Engineer: The target is the bacterial 16S rRNA (guanine(966)-N(2))-methyltransferase RsmD.

Target sequence: MRVIGGSARGRQLKAKLPPSVRPTTDFAREAIFSMLESRGGLADLVVADLCCGSGAMGIEAMSRGARKVYFIDADPACLAAVRTNLEPLRLEGEALYVRATLPIWSPPGDLDLVLADPPYGPLDVASVLRGVRAERVVVENDRHVDAPSGWLVTKTKRYGTTLVTMLEPAPEQDA

Starting minibinder: MVYIIKNIGDGQIVKVDPKVMSKEEIAELVKEFIDEYGYKLIDAKRDKDGNLVFTFKPKSEEEKSQ

A model of the two together, with the target as the first chain:
Amino acid sequence: MRVIGGSARGRQLKAKLPPSVRPTTDFAREAIFSMLESRGGLADLVVADLCCGSGAMGIEAMSRGARKVYFIDADPACLAAVRTNLEPLRLEGEALYVRATLPIWSPPGDLDLVLADPPYGPLDVASVLRGVRAERVVVENDRHVDAPSGWLVTKTKRYGTTLVTMLEPAPEQDA
Amino acid sequence: MVYIIKNIGDGQIVKVDPKVMSKEEIAELVKEFIDEYGYKLIDAKRDKDGNLVFTFKPKSEEEKSQ
């Protein structure tokens, strides 16, 4: 697994992962970030990588100029893998590590982007997004995502067995 | 939040909340920076909120100052 674009492009993410961690494919990650780049890019964004695993998504965002990335996972071994992967990259930006079980975590403020790869199981997107204020959400999973209240699905795309769903806040108009 | 890691020049600042992170976890994190990443610890203090703040510099800086 490697960084696909940005300042760390081509660098390998070598940390060993817990057996329970599901790796994203290089193709899915490339497609997600290509879509994000076409929509304004990652420079100076505040990003949260929910259920971050190896941190591949949040690290990619940092390589592309994100100012701050929250790496959230309930498993401290995943957070250690992120540290191991990030340290040699010397990326600008601030990495904030949060050990938390979703949906219990609430972000401390507004986010620009949420990257979510919720674990296989009963968690739904509405639970993961409860209390989340963000300009955009990308969900990577294996099933259809219905937009929770307050959100609109703006794109859905399949890459093999992976389904990528992009959401944005519903307009606040009194419509 | 458990801890923050931020690059500062060629070094790093690591900030941890000792109410959320055990003594053993903190020691392992500091040891990781020294043993795995080639840093030396140059400062350790508490901030006004009670967090522990560790400042690391790479050992290669010491070679230049020799």
């Amino acid at each position: 697994m490697r960084v696909i674009g940005g300042s760390a492009r081509g660098r390998q993410l070598k940390a060993k992962l817990p057996p329970s961690v599901r790796p994203t494919t290089d193709f899915a990650r490339e497609a997600i970030f290509s879509m994000l780049e076409s929509r304004g890019g990652l420079a100076d964004l505040v990003v949260a990588d929910l259920c971050c695993g190896s941190g591949a998504m949040g690290i990619e965002a940092m390589s592309r100029g994100a100012r701050k990335v929250y790496f959230i996972d309930a498993d401290p071994a995943c957070l250690a893998a992120v540290r191991t992967n990030l340290e040699p990259l010397r990326l600008e930006g601030e990495a904030l590590y949060v050990r938390a079980t979703l949906p219990i975590w609430s972000p401390p403020g507004d986010l620009d982007l949420v990257l979510a790869d919720p674990p296989y199981g009963p968690l739904d997107v509405a639970s993961v997004l409860r209390g989340v204020r963000a300009e955009r959400v990308v969900v990577e999973n294996d099933r259809h995502v219905d937009a929770p209240s307050g959100w609109l699905v703006t794109k859905t795309k399949r890459y093999g067995t992976t389904l990528v769903t992009m959401l944005e806040p519903a307009p606040e108009q009194d419509a | 939040m458990v801890y923050i890691i931020k690059n500062i020049g060629d070094g790093q600042i690591v900030k941890v909340d000792p109410k959320v992170m055990s003594k053993e976890e903190i020691a392992e994190l500091v040891k990781e920076f020294i043993d795995e990443y080639g840093y030396k610890l140059i400062d350790a203090k508490r901030d006004k909120d009670g967090n522990l703040v560790f400042t690391f510099k790479p050992k290669s800086e010491e070679e230049k100052s020799q």

Analyst: All structures and binding effects discussed here are computed predictions, not experimental findings.

Engineer: What does Y3F do, in the binder's first strand?

Analyst: It is predicted to be damaging. Y3 lies against the target's R83 and Y97, hydrogen-bonds to R83, and pairs its backbone with that of Y97. Phenylalanine keeps the ring but lacks the hydroxyl, and the variant has no reliable bound pose. The bond to R83 may therefore help seat the strand. The starting design remains the reference.

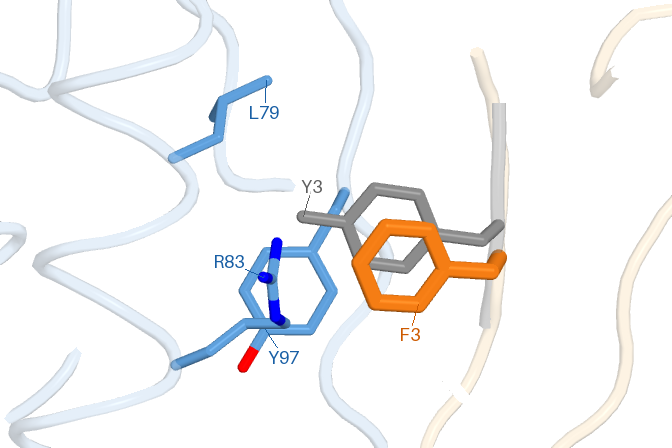
Y3F, with the old side chain in gray, the new one in orange, and target residues L79, R83 and Y97 in blue. Only one of the repeated predictions is pictured each time, with dashes for its possible hydrogen bonds; the description keeps to bonds found in a majority of the models.

Engineer: And Y3E at the same position?

Analyst: Predicted affinity is lower. Glutamate could in principle pair with the target's R83, but no dependable binding arrangement emerges. A negative charge seems a poor replacement for a ring that rests on both R83 and Y97.

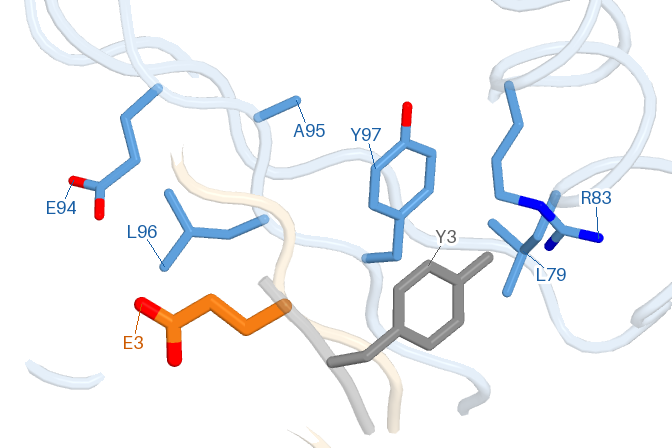
Y3E laid onto the reference pose, with target residues including R83, L96 and Y97.

Engineer: What about N7Y, farther along that strand?

Analyst: That substitution is computed to be unfavorable. N7 hydrogen-bonds to the target's R90 and to the backbone of L91. The variant's placement is uncertain, but a bulky tyrosine probably cannot reproduce the bonds of a short amide.

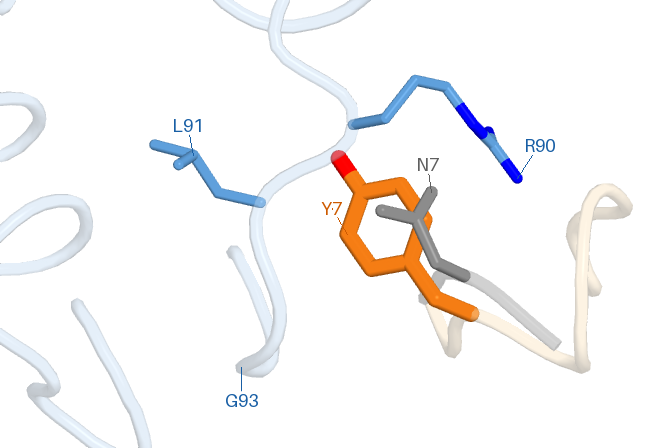
N7Y superimposed on the reference pose, with target residues R90, L91 and G93.

Engineer: How does V20Y fare, in a binder loop?

Analyst: It is predicted to be tolerated, with essentially no change. Neither valine nor tyrosine makes lasting contact with the target, so the larger side chain apparently has nothing to engage. The reference keeps V20.

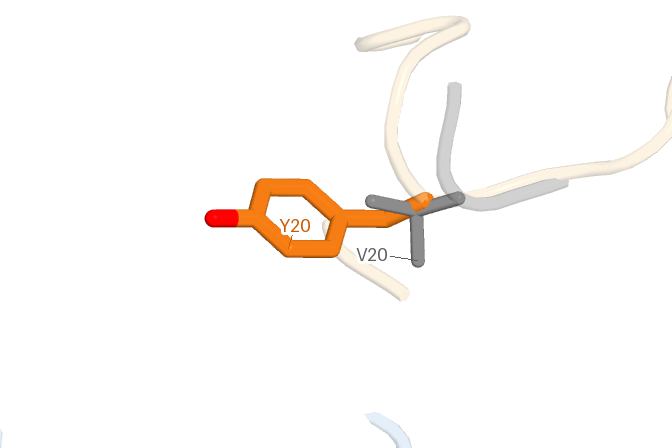
V20Y, with no target residue near enough to be drawn.

Engineer: What happens with Y37F, in the binder's first helix?

Analyst: This is predicted to be advantageous, and the variant becomes the reference. Y37 rests against E87 on a target helix without forming a hydrogen bond to the target. F37 keeps that contact and adds T84. Removing a hydroxyl with no partner across the interface may let the ring settle more snugly, whereas the same substitution at position 3 removes a bonding group.

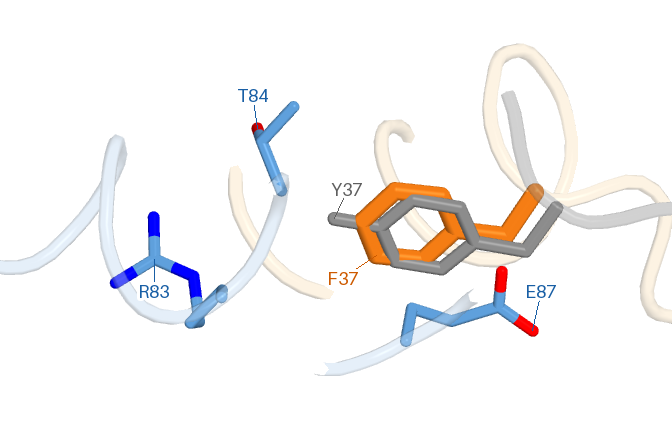
Y37F beside target residues R83, T84 and E87.

Engineer: With F37 in place, what does Y39W do in the third strand?

Analyst: It is predicted to be severely harmful. Y39 leans on the target's E87 and hydrogen-bonds to both E87 and R90. With tryptophan, the binder cannot be placed with confidence. A hydroxyl can both donate and accept hydrogen bonds, while the indole NH only donates, and the larger ring may fit this charged spot badly.

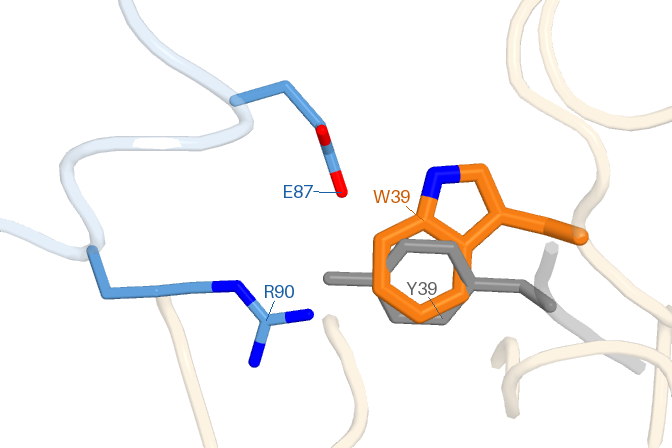
Y39W with target residues E87 and R90.

Engineer: Back in the first strand, how about Y3I?

Analyst: Predicted affinity is much lower, and no trustworthy pose emerges. In the current reference, Y3 only grazes the target's A95 and L96, so its modelled contacts do not explain so large a loss.

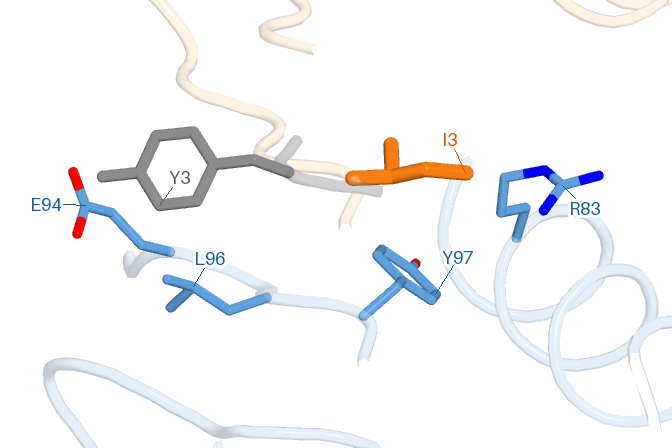
Y3I overlaid on the reference pose, with target residues R83, E94, L96 and Y97.

Engineer: What is the effect of F37H in the helix?

Analyst: Histidine is computed to be unfavorable, so F37 stays. The phenyl ring sits against the target's T84 and E87, while the variant has no well-defined binding mode. A smaller, more polar ring may cover the carbon-rich parts of those side chains less well.

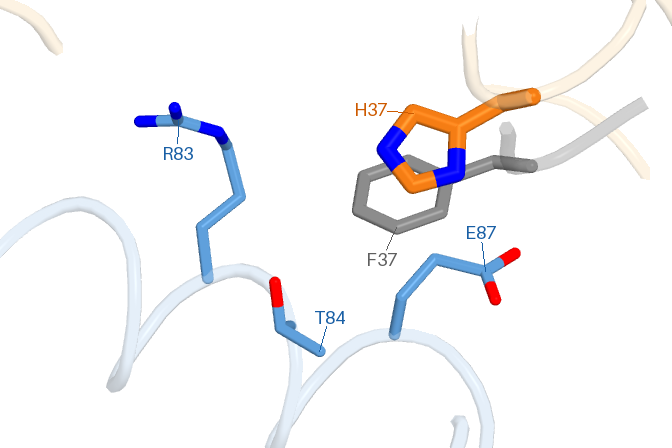
F37H next to target residues R83, T84 and E87.

Engineer: And Y3E, this time on the reference carrying F37?

Analyst: Here it is predicted to be strongly damaging. Again the variant lacks a reliable pose, and Y3's faint contact with the target's A95 and L96 does not account for the drop. Glutamate is disfavored in both backgrounds, and the reference keeps tyrosine.

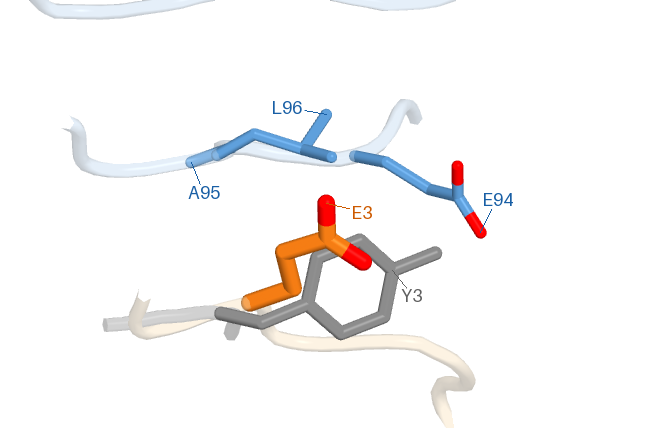
Y3E laid onto the reference pose, with target residues E94, A95 and L96.

Engineer: What does Y39K do in the third strand?

Analyst: Predicted affinity is higher, and K39 joins F37 in the reference. Tyrosine's hydrogen bonds to the target's E87 and R90 give way to a salt bridge with E87. Lysine also brings its positive charge near R90, but the bridge seems to outweigh that repulsion. Its slim, flexible chain may fit where a rigid tryptophan cannot.

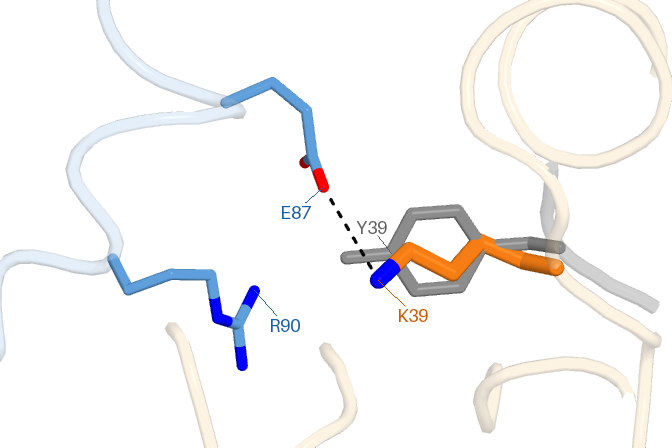
Y39K with target residues E87 and R90.

Engineer: How about M1V, at the binder's N-terminus?

Analyst: It is predicted to be helpful and is carried forward. M1 merely brushes the target's Y97 and V98, whereas V1 nestles against Y70, L96 and V98. A compact, branched side chain plausibly suits this hydrophobic face of the target's sheet, and it has less flexibility to lose on binding.

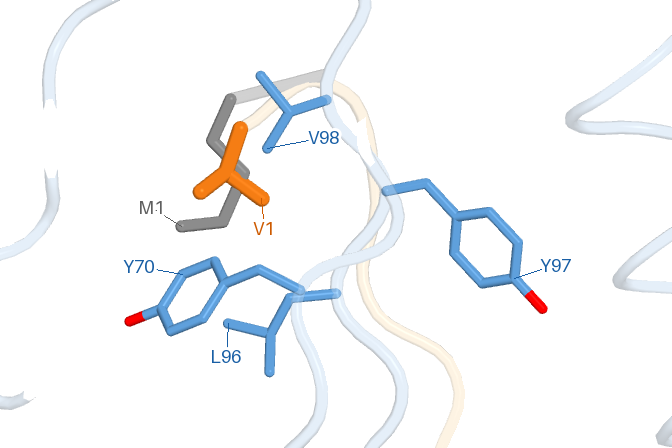
M1V among target residues Y70, L96, Y97 and V98.

Engineer: And V2M next door, at the start of the first strand?

Analyst: That is computed to be favorable, making this variant the reference. V2 has a backbone hydrogen bond to the backbone of the target's Y97. M2 preserves it and also lies against R99. Methionine's extra reach probably adds contact without disturbing the strand pairing.

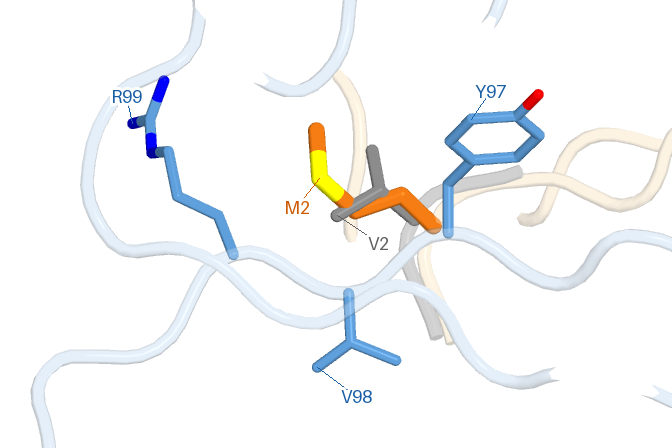
V2M alongside target residues Y97, V98 and R99.

Engineer: What comes of L29D, in the first helix?

Analyst: It is predicted to be very damaging. L29 rests on the target's R83, and D29 keeps that contact while adding a salt bridge to it. Elsewhere, the binder's F33 gains contact with R83, and V1 loses its contact with the target's Y70. These changes do not clearly explain the size of the loss. Perhaps stripping water from aspartate costs more than the bridge returns, especially as the binder's E32 already pairs with R83.

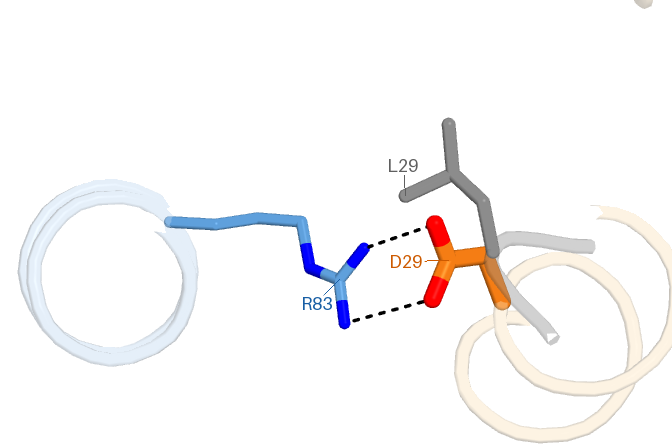
L29D with target residue R83.

Engineer: What about Y3W in the first strand?

Analyst: Predicted affinity is far lower. In this reference, Y3 lies against the target's R83 and Y97 and hydrogen-bonds to R83. W3 retains the packing and the backbone bond to Y97, and even reaches L79, but the hydrogen bond to R83 is gone. Together with phenylalanine, glutamate and isoleucine, this suggests that the position needs both tyrosine's ring and its hydroxyl.

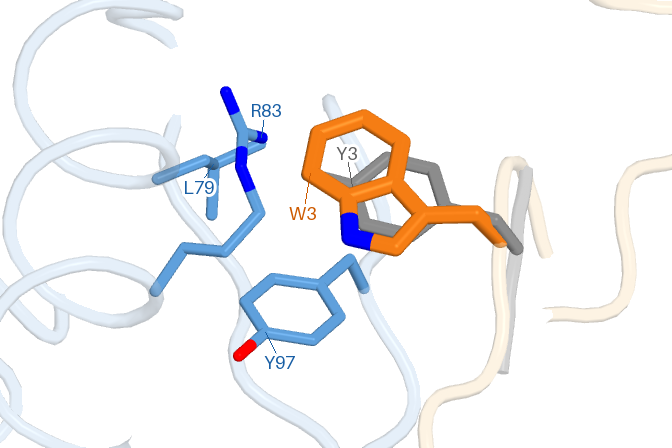
Y3W with target residues L79, R83 and Y97.

Engineer: How does F37I fare in the helix?

Analyst: It is computed to be highly unfavorable. F37 now spans the target's R83, T84 and E87, while I37 touches only E87. A branched aliphatic side chain apparently cannot cover this stretch of helix as a flat phenyl ring does.

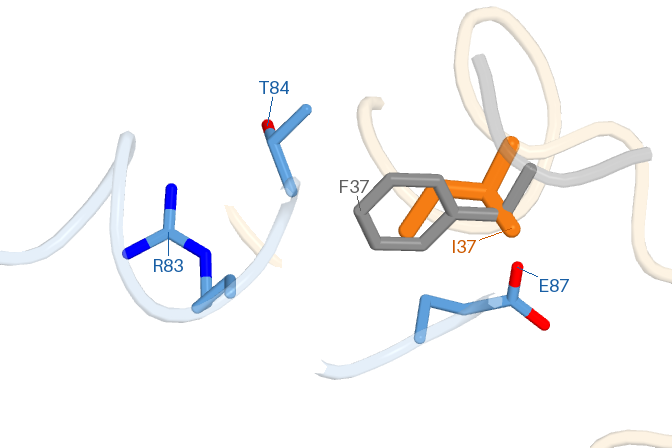
F37I beside target residues R83, T84 and E87.

Engineer: And E25R, earlier in that helix?

Analyst: The charge reversal is predicted to be harmless but brings no gain, so E25 stays. Its salt bridge with the target's R99 is replaced by two positive charges close together. Meanwhile, the binder's V1 gains contact with the target's V98, and its K6 forms a salt bridge with the target's E94. Those gains may compensate, or the original bridge may contribute little.

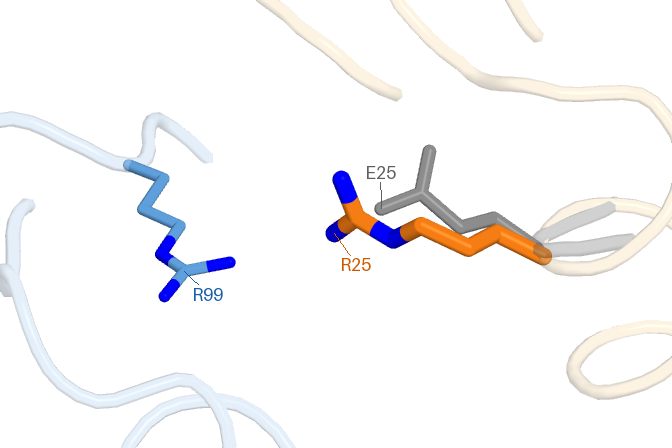
E25R with target residue R99.

Engineer: Which design is best overall?

Analyst: The one combining M1V, V2M, Y37F and Y39K. Its predicted affinity is far higher than the starting design's, and its interface is modelled with confidence.

Final sequence: VMYIIKNIGDGQIVKVDPKVMSKEEIAELVKEFIDEFGKKLIDAKRDKDGNLVFTFKPKSEEEKSQ

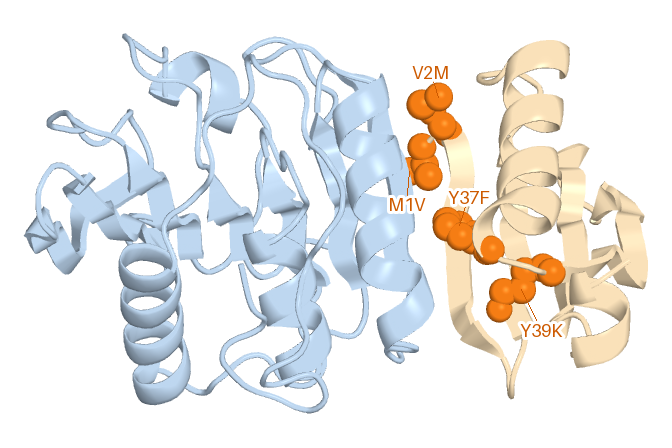
The whole final complex, with the target in pale blue, the binder in pale orange, and the side chains changed by M1V, V2M, Y37F and Y39K as orange spheres.

Engineer: What does this target want from a binder?

Analyst: The predictions favor a strand that extends the target's sheet, with the backbones of binder positions 2, 3 and 5 bonding to the target's Y97 and A95. Along it, they prefer compact valine at 1, longer methionine at 2, tyrosine at 3 and asparagine at 7. N7 and the backbone of binder residues 9 to 11 hold the target's R90.

Against the target's helix, they favor leucine at 29 beside the E32 salt bridge to R83, a nonpolar phenyl ring at 37, and lysine at 39 to pair with E87. Binder positions 20 and 25 each tolerate the one substitution tried. The predictions argue against replacing Y3, adding aromatic bulk at 7 or 39, putting histidine or isoleucine at 37, and trading leucine at 29 for aspartate, even though it offers a salt bridge.